# Mutating a minibinder against an Asgard ArnR1-like protein

The target is an ArnR1-like winged helix-turn-helix domain-containing protein from the Asgard group.

Target sequence: MAKIDLIRRPSLISPRHLLRYIFFTEMQVEQASKILNTIMKNDGVVKDIDWEKFVLSSRGLYVKVMRKLRDVGLVEKRMGEFRIVEDFSKAMTKLADYWSQIVKSYAEGDRSIEF

Starting binder: SKNMTPEERDRFRKPHALEKVFFNMLFDQIIAGLDDPELARSIRRVLQAFDELEDLSEQEKEELKASIRDLGRRLPPIEAKIALAMMLKMIDMS

Co-folded model of the target and the binder:
Amino acid sequence: MAKIDLIRRPSLISPRHLLRYIFFTEMQVEQASKILNTIMKNDGVVKDIDWEKFVLSSRGLYVKVMRKLRDVGLVEKRMGEFRIVEDFSKAMTKLADYWSQIVKSYAEGDRSIEF
Amino acid sequence: SKNMTPEERDRFRKPHALEKVFFNMLFDQIIAGLDDPELARSIRRVLQAFDELEDLSEQEKEELKASIRDLGRRLPPIEAKIALAMMLKMIDMS
């Protein structure tokens, strides 16, 4: 099903391609890329007071994009520091497993599934 | 009193954010199998509006639901129909 197709996609998909599933505009993708690259270039951590290092074009774009990166679990802010975290990967795995169960139950004729 | 830790609050703060990304991936696969550019554009418009669900007015939410129901009638795959039904429920809960 969809989970199997996503898992079997080539591992050569660039990190930028992943961001296009999260963000709808190229400017948002570029802003997200700058945030992630800046954290990686600073030994995996950037202090909150240095937030201007993340800004691509405007503060508003930065705020919106950073909120989404945190909401999906790619970035965390803890004790005044921004870091890249694995929460997104773990959560997507659980969601894909749950989805596979829903589709399987429905294909077997179980119409009692409620959302 | 038994309060959630900051880590626990972060974990549960935006549950819909992950579902939105998952649906984007699922429908990207469905669009790739379509030979219907108008339908693909309609799907993408729905996904974009759903991404901003928390910012929609009640009228915009009703318009989004109508678009989702129309897609449900037009899209053959069962995975698409299930995902669209989930999106309708998430809009009603918003």
């Amino acid at each position: 099903m969809a989970k199997i197709d996503l898992i079997r996609r080539p591992s050569l998909i660039s990190p930028r391609h992943l961001l296009r599933y999260i963000f709808f505009t190229e400017m948002q993708v570029e802003q997200a890329s700058k945030i992630l690259n800046t954290i990686m270039k600073n030994d995996g951590v950037v202090k909150d007071i240095d937030w201007e290092k993340f800004v691509l074009s405007s503060r508003g774009l930065y705020v919106k994009v950073m909120r989404k990166l945190r909401d999906v679990g790619l970035v965390e802010k803890r004790m005044g520091e921004f870091r890249i975290v694995e929460d997104f990967s773990k959560a997507m795995t659980k969601l894909a497993d749950y989805w596979s169960q829903i589709v399987k139950s429905y294909a077997e004729g179980d119409r009692s599934i409620e959302f | 009193s038994k309060n959630m830790t900051p880590e626990e609050r972060d974990r549960f703060r935006k549950p819909h954010a992950l579902e939105k990304v998952f649906f984007n991936m699922l429908f990207d696969q469905i669009i790739a199998g379509l030979d219907d550019p108008e339908l693909a554009r309609s799907i993408r418009r729905v996904l974009q509006a759903f991404d901003e669900l928390e910012d929609l007015s009640e009228q915009e939410k009703e318009e989004l639901k109508a678009s989702i129901r129309d897609l449900g009638r037009r899209l053959p795959p069962i995975e698409a129909k299930i995902a669209l039904a989930m999106m309708l429920k998430m809009i009603d809960m918003s």

All structures and outcomes here are computed, and none comes from a binding experiment.

## Step 1: L18F

L18, in the binder's second helix, rests against target V72, F88, A91 and M92. With phenylalanine there, the design ranks about the same. The ring trades target V72 for L95, while binder D10 gains salt bridges to target R67 and R70. Extra hydrophobic bulk seems tolerated but unrewarded, and the starting design remains the current lead.

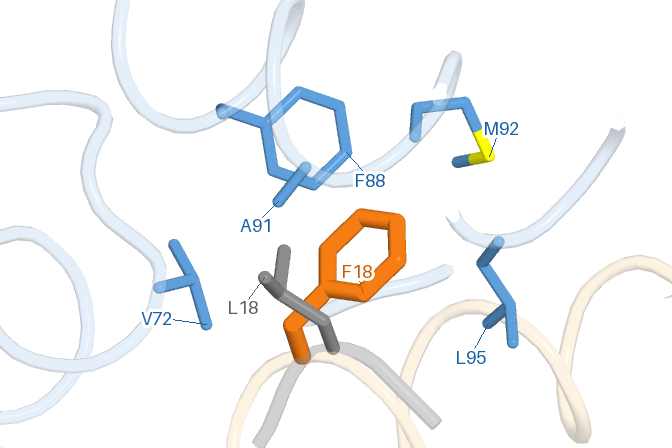
L18F beside target V72, F88, A91, M92 and L95, with the old side chain gray, the new one orange and target residues blue. Here and below, any dashes link polar atoms that lie close in one sampled model; the description keeps to bonds found in a majority of the models.

## Step 2: F22Q

One turn along, binder F22 lies against target M92, L95, A96 and W99. Glutamine makes the design far inferior by the score. The complex cannot be modelled reliably, so there are no new contacts to read, but a polar amide is probably a poor substitute for a ring on so nonpolar a patch.

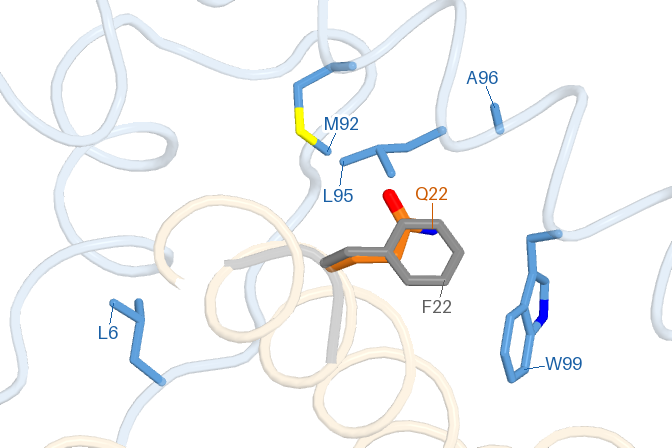
F22Q with target L6, M92, L95, A96 and W99.

## Step 3: L26F

Binder L26, another turn along, touches target W99. Predicted affinity decreases sharply with phenylalanine, and again the binder's placement is uncertain. The side chain is still hydrophobic, so I suspect the larger, stiffer ring does not fit.

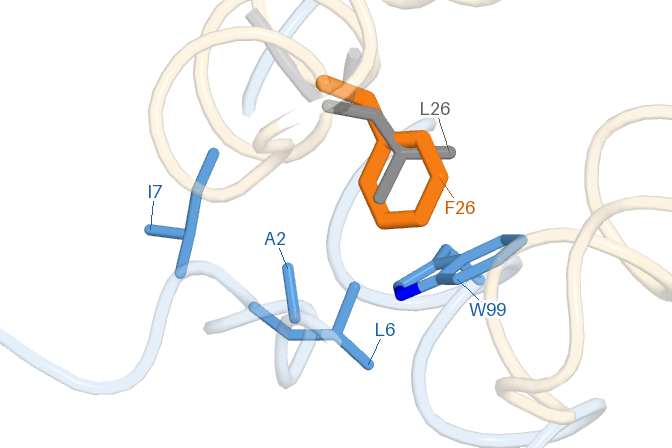
L26F with target A2, L6, I7 and W99.

## Step 4: L18R

This mutation puts arginine in place of the binder leucine that contacts target V72, F88, A91 and M92. The design ranks higher and becomes the current lead. R18 stays against target V72 and A91 and adds a hydrogen bond to the V72 backbone. Its aliphatic stem probably does part of leucine's job, while its tip makes a polar contact that neither leucine nor phenylalanine can offer.

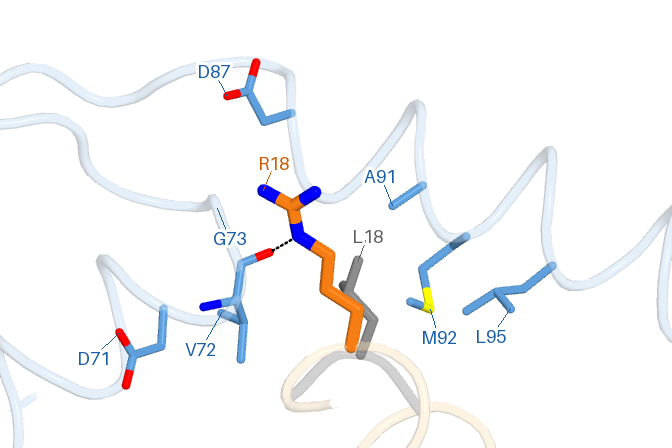
L18R with target D71, V72, G73, D87, A91, M92 and L95.

## Step 5: M25F+R69Y

Binder M25 leans on target Y21, while R69, in the binder's fourth helix, has no consistent partner on the target. With both made aromatic, the modelled interaction gets weaker. F25 keeps Y21 and Y69 reaches target F115, but binder F22 loses target A96. The added bulk may disturb the seating of the second helix, though neither mutation can be blamed alone.

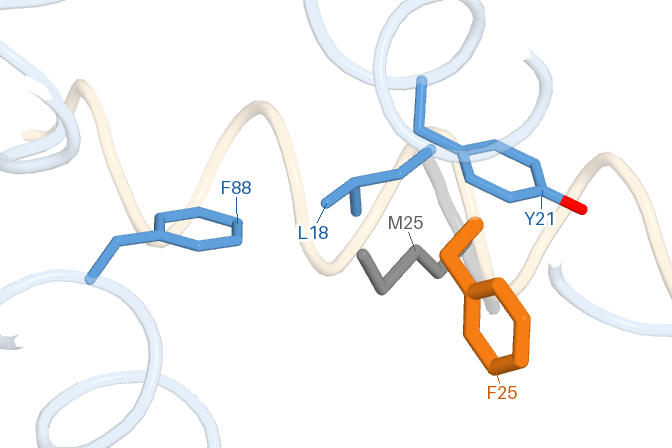
M25F with target L18, Y21 and F88.

## Step 6: F22L

Leucine now replaces the binder ring that spans target M92, L95, A96 and W99. This variant is predicted to bind much worse. L22 keeps M92 and L95 but falls short of A96 and W99, and binder I82 loses target Y106. Taken with F22Q, this suggests that the site needs the reach and flat face of the ring as well as its hydrophobicity.

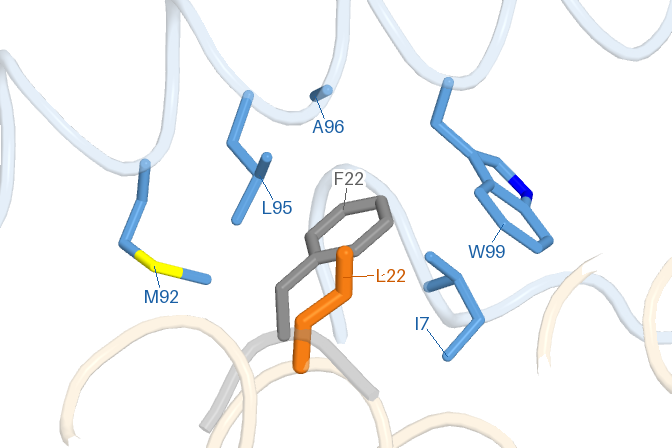
F22L with target I7, M92, L95, A96 and W99.

## Step 7: R13N

R13, in the loop before the binder's second helix, lies against target D71. Changing it to asparagine lowers the ranking. N13 only grazes target R67. A long, positive side chain probably suits the neighbouring aspartate better than a short, neutral one.

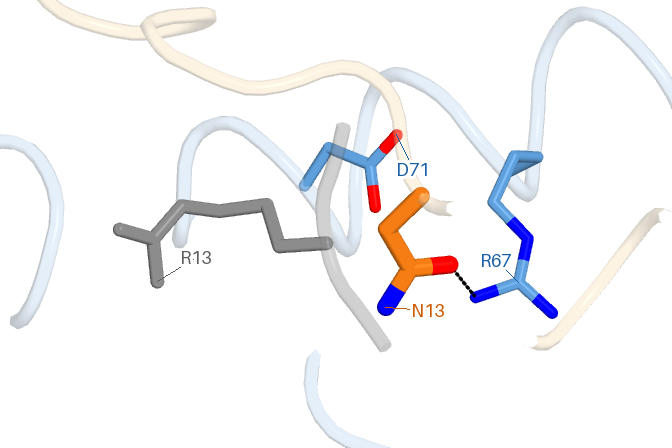
R13N with target R67 and D71, the old binder laid onto the new pose.

## Step 8: L47H+E79L

L47, in the binder's third helix, contacts target F24, and E79, in the fifth, contacts target W99 and V103. The double mutant ranks far lower. H47 has no lasting hold on the target, L79 keeps the glutamate's partners, and binder I82 loses target Y106. Losing the nonpolar contact with F24 is a plausible cost, but the two mutations cannot be separated here.

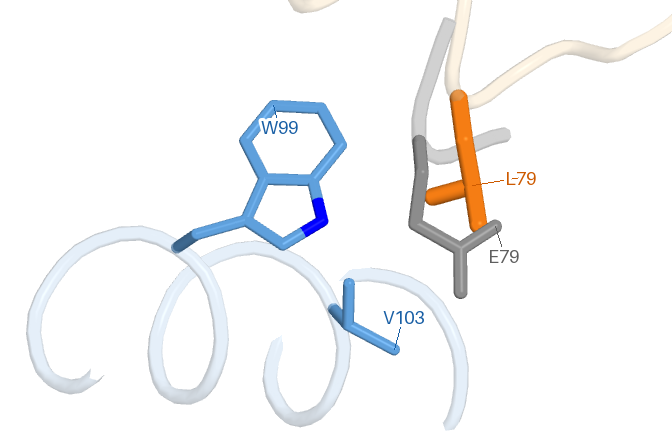
E79L with target W99 and V103.

## Step 9: Q48F

Binder Q48 also sits against target F24. With phenylalanine in its place, predicted affinity decreases. F48 still meets F24, while target M92 gains contact with binder R18 and loses it with binder F22. Pairing the two rings brings no apparent benefit, and these small changes do not clearly explain the decline.

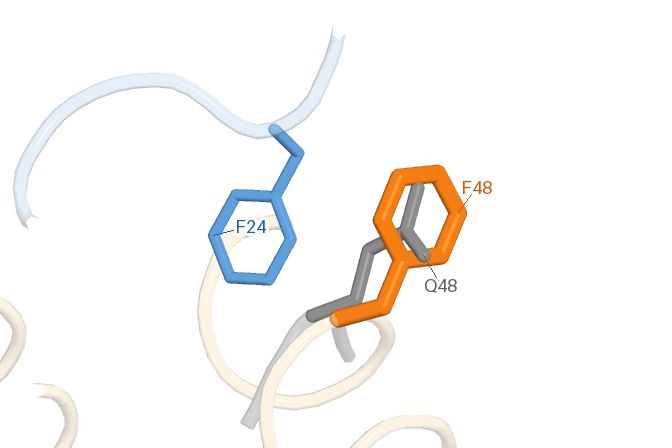
Q48F with target F24.

## Step 10: F23L+A83L

Two binder residues border target W99: F23 just brushes it, and A83 sits directly against it. Making both leucine gives a design that is inferior by the score. L23 drifts out of contact, and L83 keeps W99 without finding a new partner. Crowding at 83 or poorer support within the binder at 23 could be responsible.

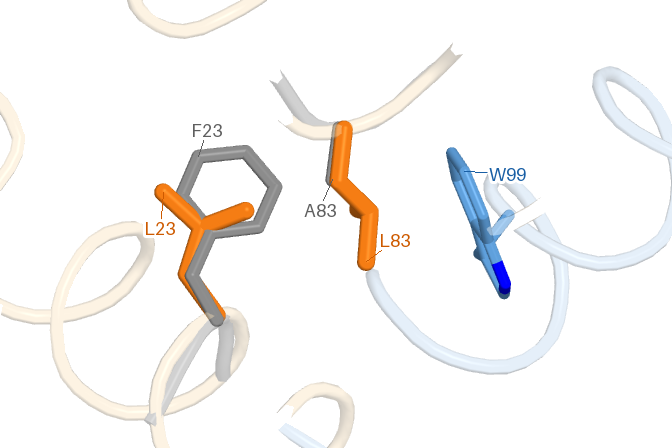
A83L and F23L with target W99.

## Step 11: L47A

Here the binder's L47, which contacts target F24, is trimmed to alanine with no other change. The modelled interaction weakens. A47 still touches F24, but a methyl group presumably covers less of the ring. Like the histidine variant, this is consistent with a need for a sizeable nonpolar side chain.

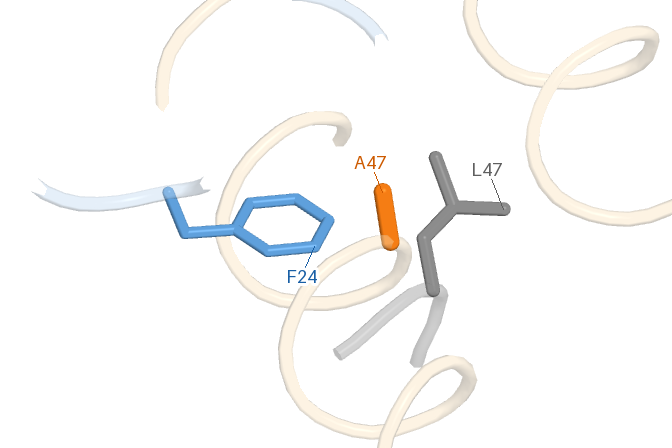
L47A with target F24.

## Step 12: A85S

A85, in the binder's fifth helix, makes only glancing contact with target F115. With serine, predicted affinity increases, and the mutation joins L18R in the current lead. S85 sits more firmly against F115, binder R73 also reaches that ring, and binder I82 picks up target I113. No hydrogen bond from the serine to the target appears, so the gain may come from the target's C-terminal tail settling more closely onto the binder.

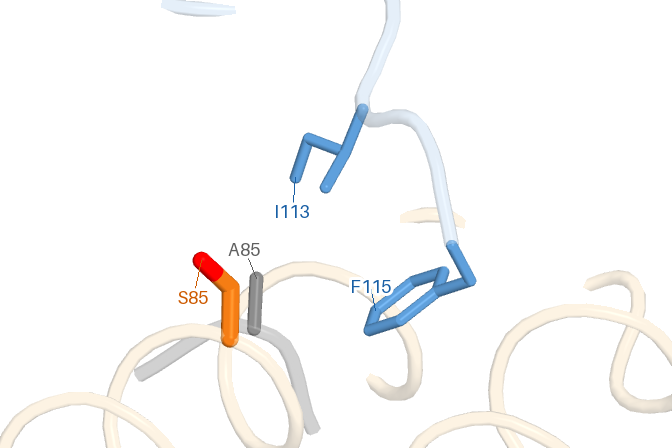
A85S with target I113 and F115.

## Step 13: G72M

G72, in the binder's fourth helix, is at the very edge of contact with target F115. The methionine variant is predicted to bind worse. M72 finds no stable target partner, binder R73 and K81 lose F115, and binder I82 exchanges target I113 for F115. New contacts from binder R13 to target D71 and binder I78 to target Y106 do not compensate. Glycine may leave room that the tail needs.

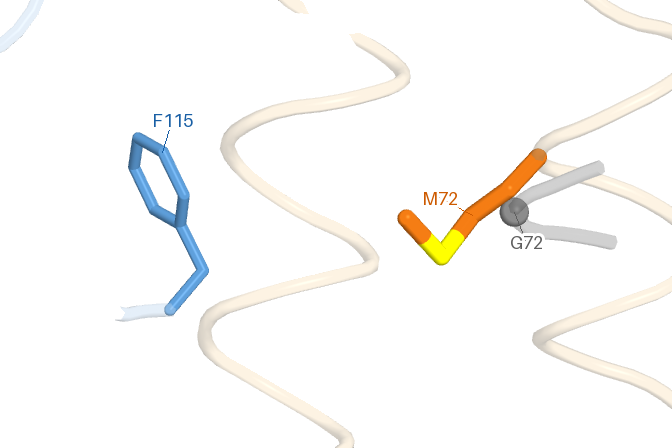
G72M with target F115.

## Step 14: A17I+L26Q

In the binder's second helix, A17 contacts target D71 and V72, and L26 contacts target I4 and W99. This pair of mutations ranks lower. I17 keeps its partners and adds target K68, whereas Q26 loses I4 and only skims W99. Lost hydrophobic contact at 26 is the likelier cause, although it is not isolated. Together with L26F, it hints that both size and nonpolar character matter there.

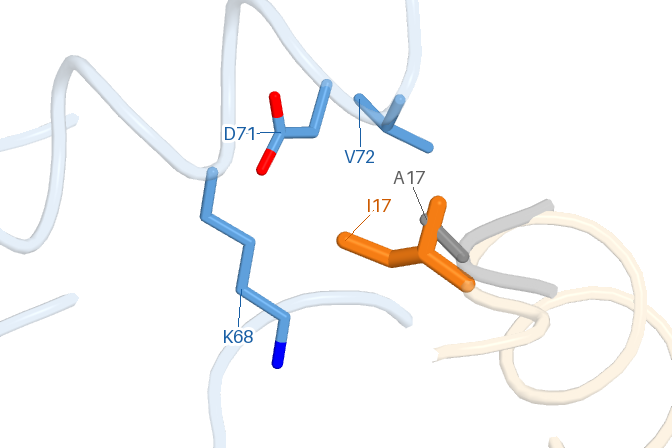
A17I with target K68, D71 and V72.

## Step 15: R11E+K14R

R11, in the binder's first helix, has no persistent target contact, and K14, in the following loop, lightly touches target D71. The double mutant is superior by the score, so both mutations enter the current lead. E11 forms a salt bridge with target R70, while R14 lies near the like-charged target R67. The charge reversal at 11 is the natural explanation, since it places an acid beside a basic patch, but neither mutation is tried alone.

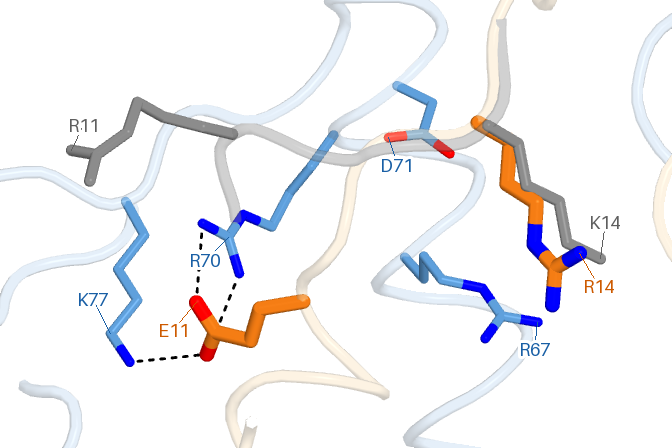
R11E and K14R with target R67, R70, D71 and K77, the old binder laid onto the new pose.

## Step 16: I78R

Binder I78, in the fifth helix, is in marginal contact with target I113. Arginine here makes the modelled interaction much weaker. R78 touches target A107, and binder R73 and L88 let go of target F115, with R73 also losing a hydrogen bond to its backbone. Binder E7 and D10 gain salt bridges to target R70 and R67, which do not make up the difference. A long, charged side chain probably unsettles the tail's largely nonpolar seat.

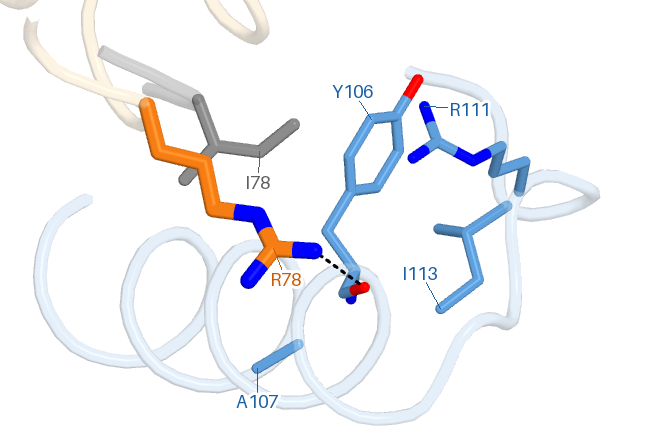
I78R with target Y106, A107, R111 and I113.

## Step 17: G72A+I78R

The same arginine is now combined with alanine at binder G72. In the current lead, I78 grazes target I113 and G72 grazes target F115. Predicted affinity falls steeply. A72 makes no regular target contact, R78 meets target Y106, and the binder shifts, bringing its P6 and E7 against target R59 and Y62, respectively. Binder R69 and R73 lose F115. Since I78R alone is already costly, this says little about alanine except that it offers no rescue.

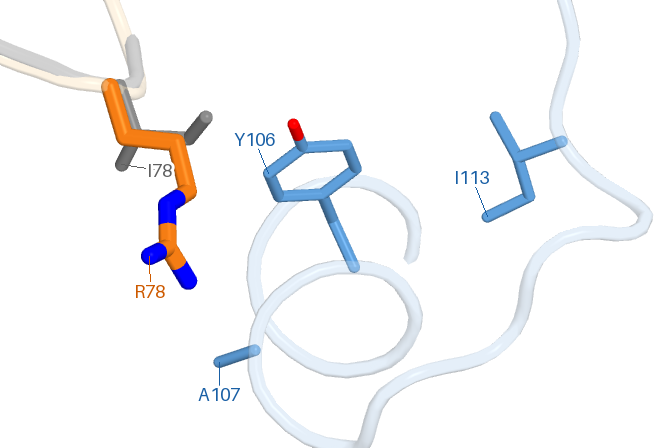
I78R with target Y106, A107 and I113.

## Step 18: K81R

Binder K81, in the fifth helix, lies against target F115. The arginine variant ranks lower. R81 does not keep hold of the target, and the binder moves: its R69 and R73 lose F115, while its T5 and P6 meet target W51. The charge is unchanged, so the broader guanidinium group may simply fit less well beside the ring.

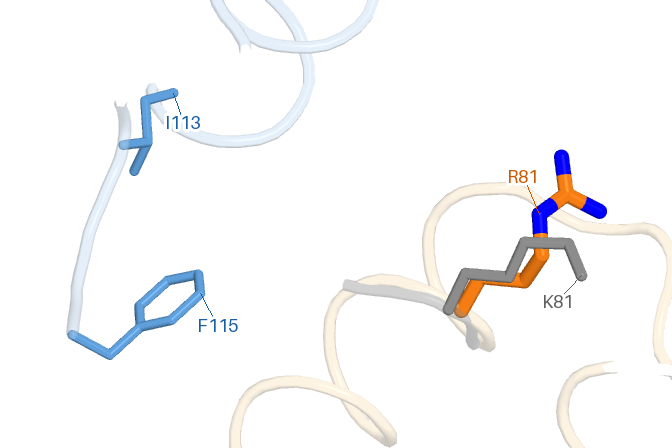
K81R with target I113 and F115.

## The final design

The best design carries R11E+K14R+L18R+A85S. It ranks far higher than the start, and its interface is predicted with confidence.

Final binder: SKNMTPEERDEFRRPHAREKVFFNMLFDQIIAGLDDPELARSIRRVLQAFDELEDLSEQEKEELKASIRDLGRRLPPIEAKIALSMMLKMIDMS

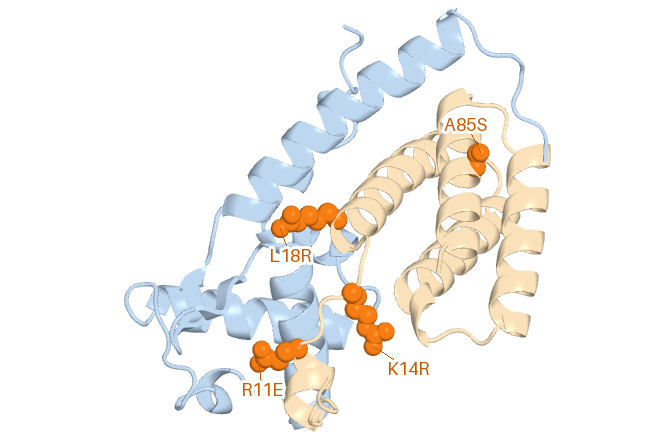
The final complex, with the target pale blue, the binder pale orange and side chains that differ from the start as orange spheres.

## What this target wants from a binder

The predictions favor a closely fitted hydrophobic centre around target L95, A96 and W99. Binder position 22 wants its aromatic ring, and 26 does best with leucine among the residues tried. Binder E79, I82, A83 and M86 cover W99 from the fifth helix. Nearby, binder V21, N24, M25 and D28 engage target Y21, though this group is little explored. Target F24 is best served by leucine at binder 47 and glutamine at 48.

At the rim, the models favor polar groups with a specific partner: arginine at binder 18 for the backbone of target V72 and, probably, glutamate at 11 for target R70. Arginine is also preferred to asparagine at binder 13.

The target's tail, with I113 and F115, appears sensitive to small changes. The predictions favor serine at binder 85, with G72, I78 and K81 retained and R73 holding the F115 backbone. They argue against arginine at 78 or 81, against shrinking 22 or 47, and against adding hydrophobic bulk for its own sake, which never raises predicted affinity in these steps.